A histidine in a loop of the bacterial protein XisI marked the site for this 92-residue helical minibinder. Near it lay a short target helix with hydrophobic side chains and a second, more polar loop.

Target sequence: MDKLNQYQTIIQDLLLEHAKTKPAYGDIEVDVSFDAERHHYQIWHTGWLQKRWVHHCPMHFTIRNNKIWLLANSTEYDLAQELVEQGVPKQDIVLGFHPSYMRELSDYAVG

Starting binder: MSKKEKLKELKKELKELRKNVKKKIKEVPEHKKKMAKKLYKDVEKLEKNPDAPLEKVGKLMLKVHSKMMALGLQLQEQVMSVLQKIYDAKKQ

Predicted starting complex, target first:
């Protein structure tokens, strides 16, 4: 299995596991959205919290140049460390929501 | 500007960041308040220890930025200004 297919499988399995848990508050649906052609893998939260319409993407991965880019994490989970626990080398993980100069300060890849 | 003067300027900017974070976290929903308190503590830690080694200060800034993004707080310009001043204070 090549690296791209391995990383795609790891990401999809991780997101499916996280999608089993609904937010504790509100009437919120949790959906996964997988685009295997363009390598965008997302969880979406939609629904009503009292009078507030919730529409946001708490988890978003993409794959670029055989590295996993974490583009969004609005959760308390350390998603990058979860990838490491599934066997992804730190140098194949990019914290994409940080500017590149901040990424130089981390143990993960710059890009 | 001397190293001591640069650290004093950095501490002033960190104080302003802490004040702005305090204002913004008042608007955070109840279920996000725990993360907001952790963000505030991280900024306080930066303010109290602006002369810590660059590696430690940098990793704390990553935690601050990650929590700000997770909470949807729009303070990116101020975070970038603080980080630049950290680099300037440590490169002299």
């Amino acid at each position: 299995m090549d690296k791209l297919n391995q990383y795609q499988t790891i990401i999809q399995d991780l997101l499916l596991e996280h999608a089993k848990t609904k937010p504790a508050y509100g009437d919120i649906e949790v959906d996964v959205s997988f685009d295997a052609e363009r390598h965008h893998y997302q969880i979406w939260h939609t629904g009503w919290l009292q009078k507030r319409w919730v529409h946001h993407c708490p988890m978003h991965f993409t794959i670029r140049n055989n590295k996993i880019w974490l583009l969004a994490n609005s959760t308390e989970y350390d998603l990058a460390q979860e990838l490491v626990e599934q066997g992804v080398p730190k140098q194949d993980i990019v914290l994409g929501f940080h500017p590149s100069y901040m990424r130089e300060l981390s143990d993960y890849a710059v890009g | 500007m001397s190293k001591k003067e640069k650290l004093k300027e950095l501490k002033k900017e960190l104080k302003e960041l802490r004040k702005n974070v305090k204002k913004k976290i008042k608007e955070v929903p109840e279920h996000k308040k725990k993360m907001a308190k952790k963000l505030y503590k991280d900024v306080e830690k930066l303010e109290k220890n602006p002369d810590a080694p660059l590696e430690k200060v940098g990793k704390l800034m990553l935690k601050v930025h990650s929590k700000m993004m997770a909470l949807g707080l729009q303070l990116q310009e101020q975070v970038m200004s603080v980080l630049q001043k950290i680099y300037d204070a440590k490169k002299q």

That histidine was H98. The target's helix presented Y101, M102 and L105, and its polar loop S74, T75 and E76. The binder met them with its second, third and fourth helices. Every mutation below was in the binder, and each mutant was made from, and compared with, the best design so far, called the current lead. All structures and effects on binding were predicted by computation, and none was measured.

## Mutant 1: positions 62 and 70

The mutations were L to H at position 62 and A to N at position 70, both in the third helix. L62 had nestled against the target's H98, M102, L105 and S106, and A70 against S74. Predicted affinity turned out far lower. No reliable binding arrangement emerged, so neither polar replacement could be singled out.

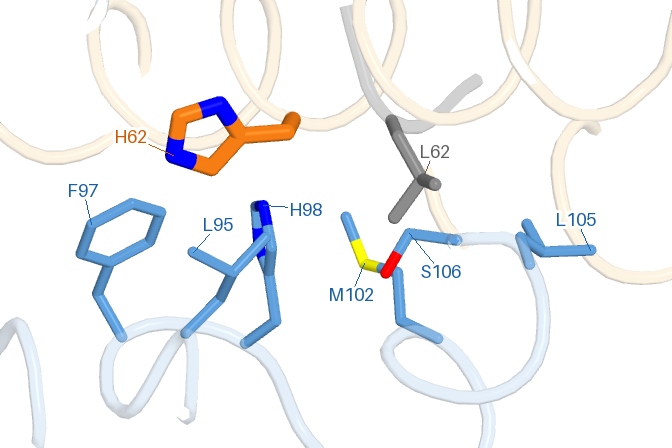
L to H at position 62 near H98, M102 and L105, with the old side chain in gray, the new one in orange and target residues in blue. Here and below, any dashes link polar atoms that lie close in one sampled model; only those that persist from model to model count as bonds in the text.

## Mutant 2: position 70

A to S at position 70 was tested alone, adding a hydroxyl to the methyl group that touched the target's S74. Modelled binding went down sharply, and the complex could not be placed with confidence. Such a response to a small change suggested a snug spot with little tolerance for extra size or polarity.

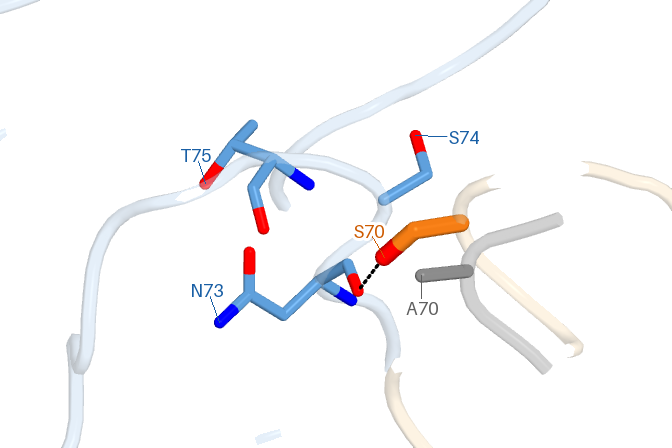
A to S at position 70, beside the target's N73, S74 and T75.

## Mutant 3: positions 32 and 61

K to Q at position 32, in the second helix, came with M to R at position 61, in the third. K32 had hydrogen-bonded to the target backbone at S74, while M61 only grazed M102. The computed result was much weaker binding, again without a dependable structure. Losing the lysine's reach or placing a charge near hydrophobic residues might each have contributed.

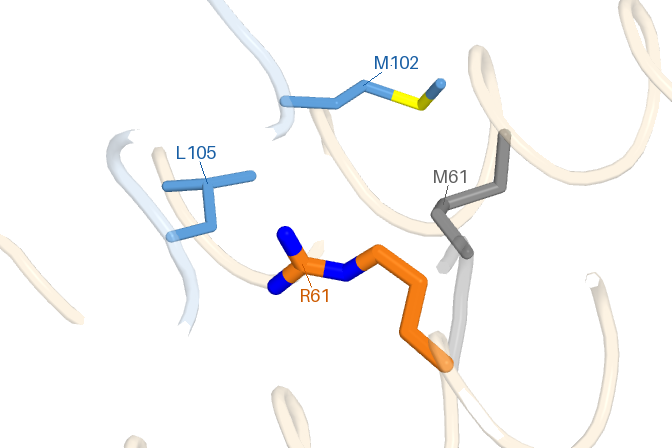
M to R at position 61, near the target's M102 and L105.

## Mutant 4: position 83

L to F at position 83 altered a fourth-helix residue that lay against the target's Y101 and M102. With it introduced, predicted affinity rose greatly, and this mutant became the current lead. F83 kept those partners and reached P99, so the broader ring probably covered the hydrophobic patch better. Elsewhere, the binder's E55 met L105, and L62 made a backbone hydrogen bond with H98. Its H65 gained F97 but lost M102 and its bond to H98, and H31 left the target's Y25.

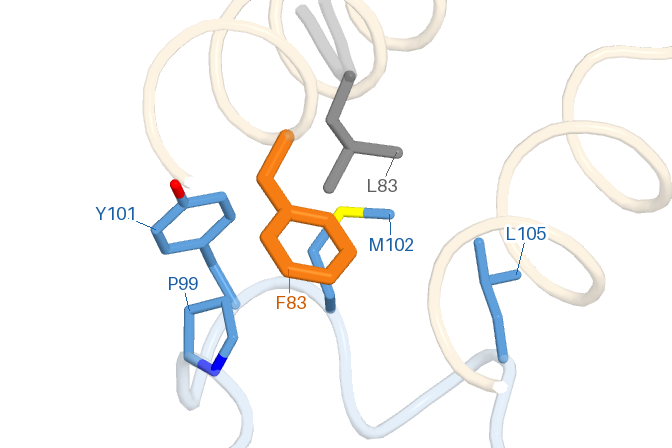
L to F at position 83, facing the target's P99, Y101 and M102.

## Mutant 5: position 35

M to R at position 35 replaced a second-helix residue resting against the target's E76. The mutation left predicted affinity about the same and was not kept. R35 still touched E76 but formed no salt bridge despite the opposite charges, and the binder's K32 lost its bond to S74.

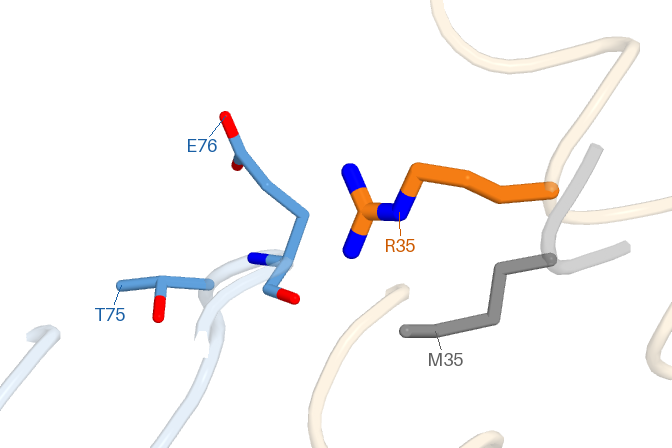
M to R at position 35, by the target's T75 and E76.

## Mutant 6: position 55

E to L at position 55 changed a third-helix residue in contact with the target's L105. Computed affinity came out lower. L55 touched the same residue, and pairing two leucines would ordinarily seem favorable, so the contacts did not explain the loss.

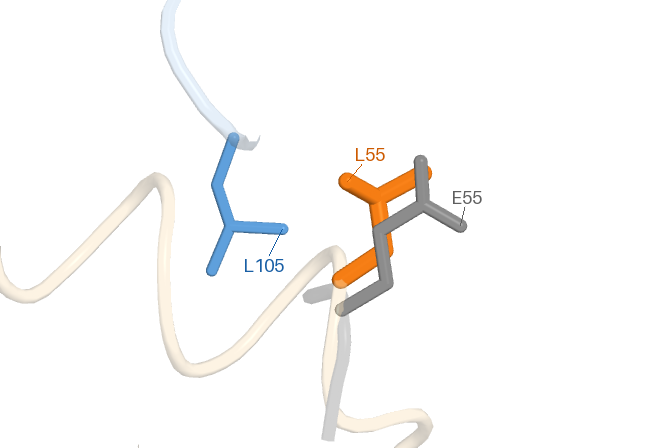
E to L at position 55, next to the target's L105.

## Mutant 7: position 83

F to Y at position 83 added a hydroxyl to the ring lying over the target's P99, Y101 and M102. Predicted binding essentially stayed put, and the current lead kept F83. Y83 had the same partners, while the binder's S66 picked up F97. The aromatic ring, shared by both residues, appeared to be what mattered.

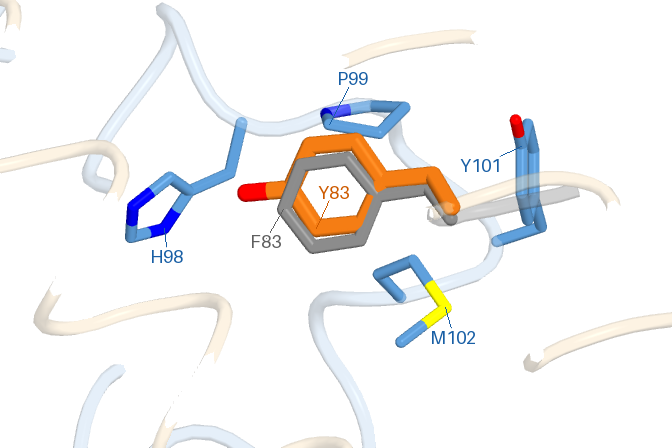
Y in place of F at position 83, near the target's P99, Y101 and M102.

## Mutant 8: positions 84 and 90

Q to K at position 84 and K to Y at position 90 both lay in the fourth helix. The old residues had only brushed the target's Y101 and L105, respectively. The computation gave tighter binding, and both mutations entered the current lead.

K84 leaned against Y101 and made a backbone hydrogen bond with it, whereas Y90 had no lasting target contact. That made K84 the likelier contributor, although it was never tested alone. The binder's L54 and M61 took over from E55 against L105, and H31 returned to Y25. The L62 bond to H98 and the H65 contact with F97 disappeared.

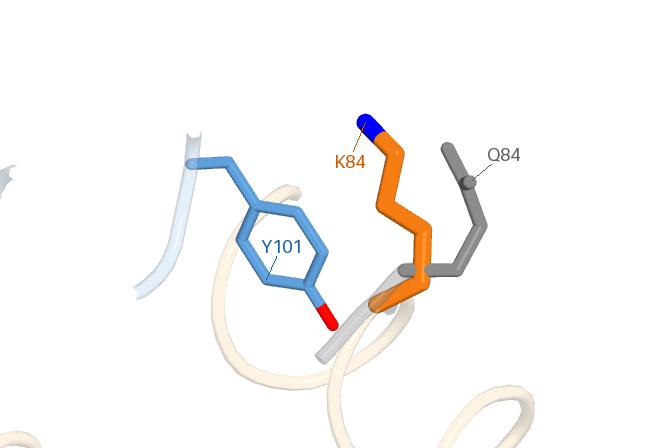
Q to K at position 84, alongside the target's Y101.

## Mutant 9: position 32

K to H at position 32 replaced a lysine that by now only skimmed the target's S74. Modelled affinity fell steeply. H32 held no steady contact, and the bonds from the binder's H65 to H98 and K84 to Y101 were lost. New contacts, including a salt bridge from the binder's K38 to E76, did not compensate. A shorter, mostly neutral side chain may have served this loop poorly and let the binder shift.

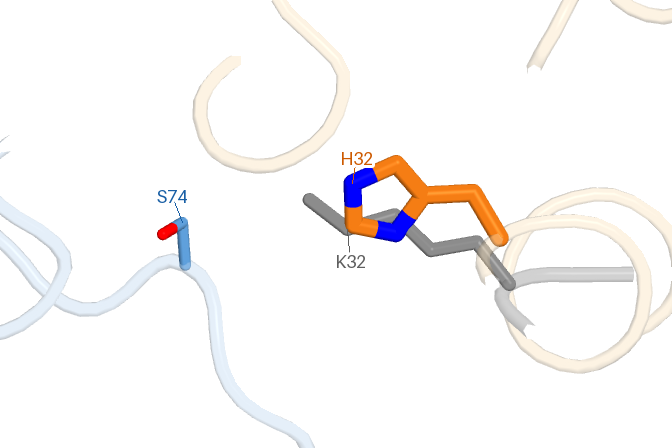
K to H at position 32, near the target's S74.

## Mutant 10: positions 62 and 87

L to M at position 62 was paired with Y to H at position 87. L62 had sat among the target's H98, M102, L105 and S106. Y87, in the fourth helix, had touched Y101 and L105 and hydrogen-bonded to E104. The pair severely compromised predicted affinity.

M62 kept the leucine's partners and added a backbone bond with H98, but H87 retained only Y101. The binder's H65 also lost M102 and its bond to H98. The smaller ring at 87 was a plausible cause, though M62 could not be cleared.

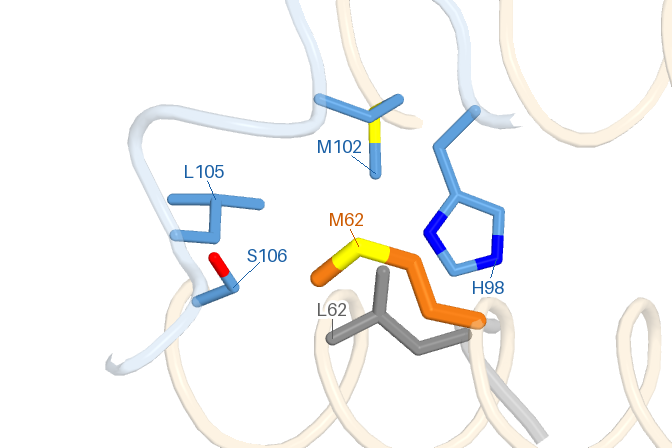
L to M at position 62, among the target's H98, M102, L105 and S106.

## Mutant 11: positions 32 and 62

K to M at position 32 accompanied L to N at position 62. K32 had been just within reach of the target's S74, and L62 tucked between H98 and L105. Affinity was predicted to be far lower. M32 touched T75 and E76, while N62 hydrogen-bonded to H98 and to the backbone of M102 and L105 but lay closely against only M102. The new bonds may not have repaid the lost hydrophobic contact, and the missing charge at 32 could also have counted.

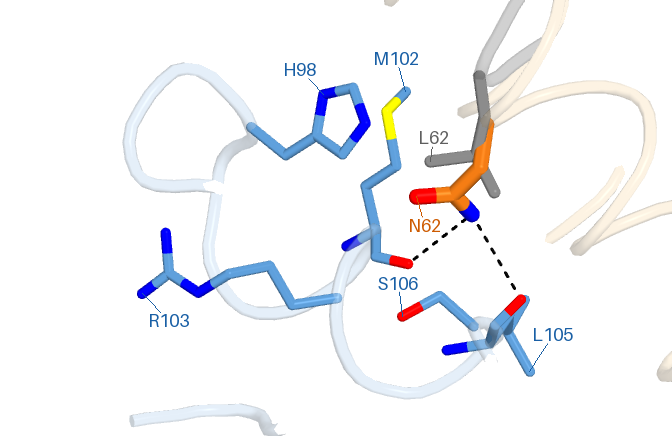
L to N at position 62, with the target's H98, M102 and L105.

## Mutant 12: positions 32 and 50

The mutations were K to R at position 32 and P to L at position 50. K32 had marginal contact with the target's S74, and P50, in a binder loop, had no steady partner. Computed binding went up, and the current lead took both mutations. R32 hydrogen-bonded to the S74 backbone, while L50 still made no consistent contact. Arginine's long reach and hydrogen-bond donors offered a likely explanation, but an indirect effect of L50 remained possible.

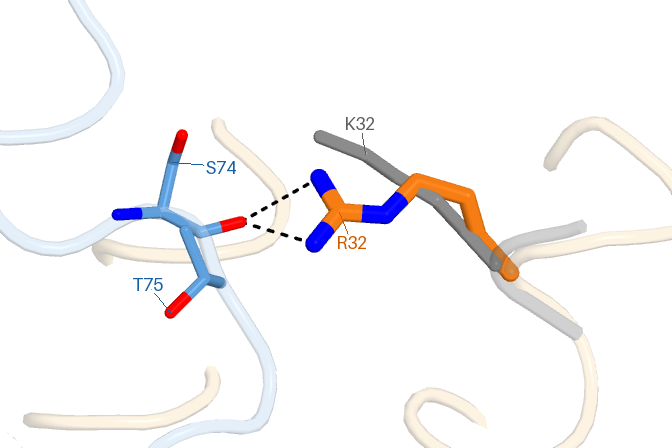
K to R at position 32, facing the target's S74 and T75.

## Mutant 13: position 70

A to E at position 70 put an acid where alanine had met the target's S74. The prediction was much weaker binding. E70 touched both S74 and T75, yet it probably crowded the loop and brought a negative charge into an already acidic neighborhood. As with serine, anything beyond alanine's methyl group seemed unwelcome.

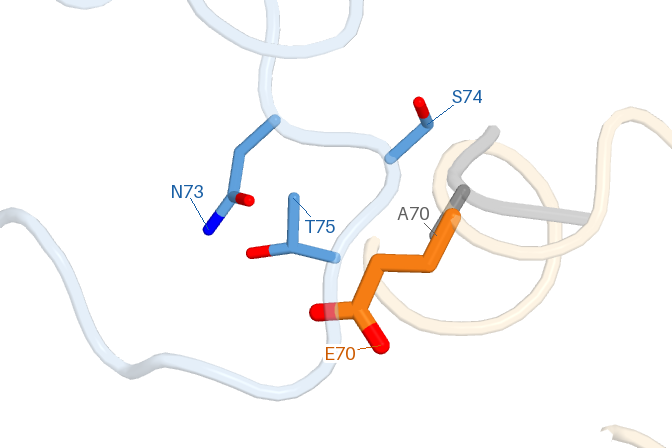
A to E at position 70, against the target's S74 and T75.

## Mutant 14: positions 65 and 69

H to Y at position 65 and M to I at position 69 both changed the third helix. H65 had hydrogen-bonded to the target's H98 and touched M102, and M69 had rested on F97. With these introduced, predicted affinity dropped heavily. Y65 contacted H98, P99 and M102 without the hydrogen bond, and the shorter, branched I69 lost F97. Either loss might have been responsible.

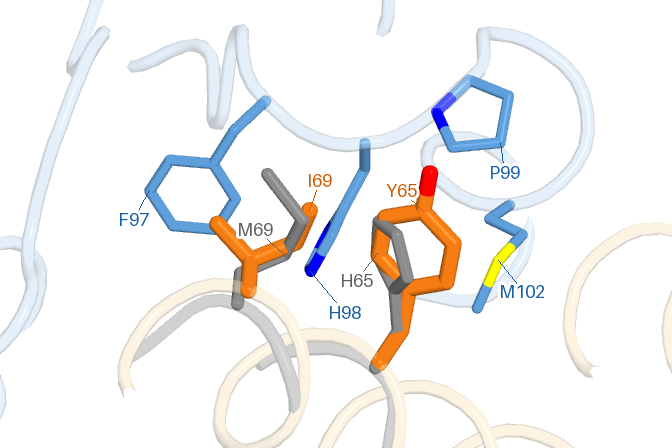
H to Y at position 65 and M to I at position 69, near the target's F97, H98, P99 and M102.

## Mutant 15: positions 62 and 70

L to V at position 62 was combined with A to V at position 70. L62 had spanned the target's H98, M102, L105 and S106, and A70 had adjoined S74. The mutations greatly reduced modelled affinity. V62 reached only H98, V70 met T75 instead of S74, and the binder's H31 left Y25. Valine was plausibly too short for one site and too bulky for the other, and it also favors helices less than either original residue.

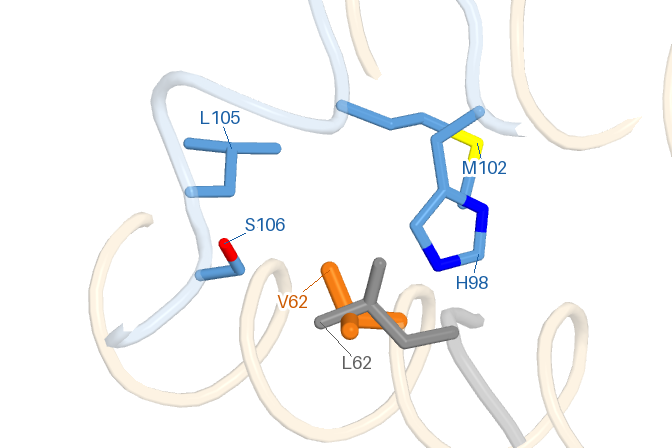
L to V at position 62, opposite the target's H98, M102, L105 and S106.

## Mutant 16: position 87

Y to K at position 87 removed the ring that bridged the target's Y101 and L105, along with the hydroxyl bonded to E104. Predicted affinity turned out lower. K87 formed a salt bridge with E104 and both touched Y101 and bonded to its backbone, but it missed L105. The binder's K84 lost its own bond to Y101, while K38 paired with E76. The charge pairs apparently could not replace tyrosine's broad coverage.

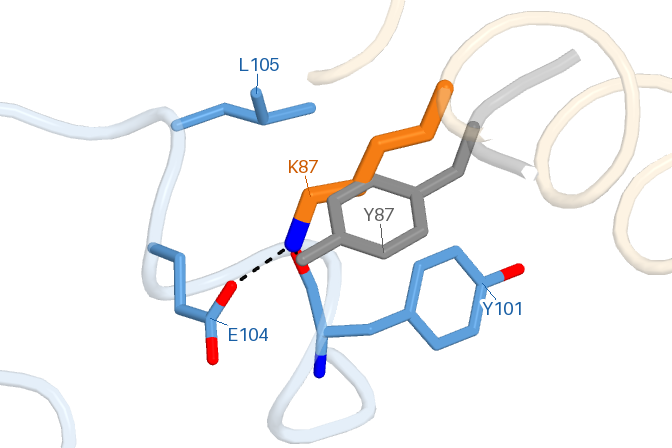
Y to K at position 87, near the target's Y101, E104 and L105.

## Mutant 17: position 62

L to Y at position 62 was made alone, at the residue enclosed by the target's H98, M102, L105 and S106. Computed binding went down a long way. Y62 kept H98 but otherwise faced L95 and F97, suggesting that the ring did not fit the leucine's niche. The binder's E55 also came close to the like-charged D107, and K84 lost its bond to Y101.

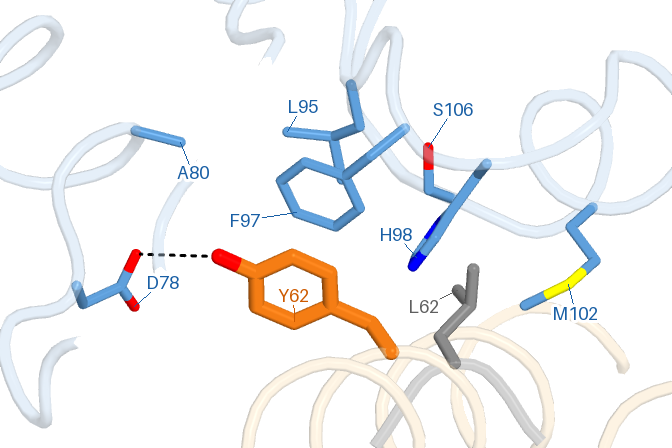
L to Y at position 62, with the target's L95, F97, H98 and M102.

## Mutant 18: positions 32 and 61

R to T at position 32 came with M to W at position 61. R32 had bonded to the target's S74 backbone, and M61 had touched L105. The model indicated far weaker binding and gave no trustworthy arrangement. Threonine may have been too short or tryptophan too large, but their effects could not be separated.

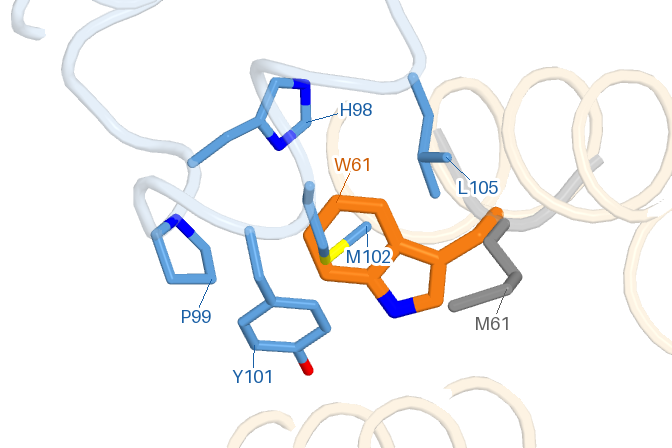
M to W at position 61, laid onto the earlier design's pose near the target's M102 and L105.

## Mutant 19: positions 32 and 59

R to E at position 32 was paired with K to L at position 59, in the third helix. R32 had held the target's S74 backbone, and K59 had lightly touched D107. Predicted affinity fell. Neither new residue kept a steady contact, and the binder's Y87 lost L105. Glutamate could not donate arginine's hydrogen bond, and removing positive charges near the target's E76 and D107 probably hurt too.

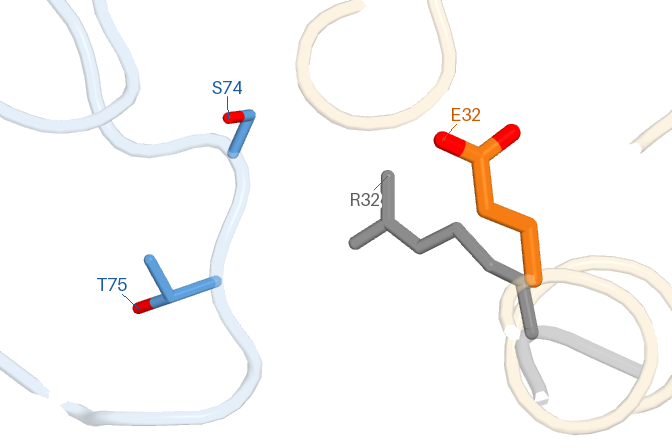
R to E at position 32, near the target's S74 and T75.

## What the target asked of a binder

The best design was mutant 12, which carried R32, L50, F83, K84 and Y90. It had a confidently modelled interface and was predicted to bind far better than the start.

Final binder: MSKKEKLKELKKELKELRKNVKKKIKEVPEHRKKMAKKLYKDVEKLEKNLDAPLEKVGKLMLKVHSKMMALGLQLQEQVMSVFKKIYDAYKQ

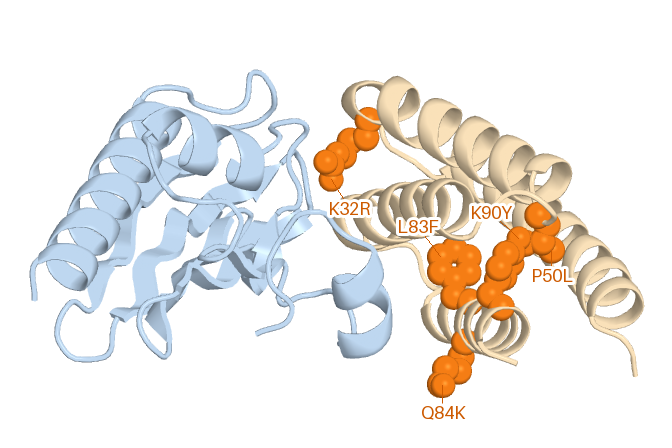
The final complex, with the target in pale blue, the binder in pale orange and side chains that differ from the start as orange spheres.

The predictions favored hydrophobic coverage of the target's P99, Y101, M102 and L105. This meant an aromatic ring, F or Y, at binder position 83, tyrosine at 87 and leucine at 62, supported by L54, M61 and M80. K84 added contact with Y101, though its benefit was seen only together with Y90. Around the target's H98 and F97, the favored design kept H65 and S66 as hydrogen-bond partners and M69 for nonpolar contact.

At the target's S74 loop, the predictions favored alanine at binder position 70 and a long, positive side chain at 32, with arginine in the best design. They argued against enlarging position 70, putting histidine at 32 or tyrosine at 62, and replacing Y87 with lysine or E55 with leucine. Every other replacement of L62 also fared badly, although always alongside a second mutation. New hydrogen bonds and salt bridges were no assurance of better predicted binding when hydrophobic contact was given up for them.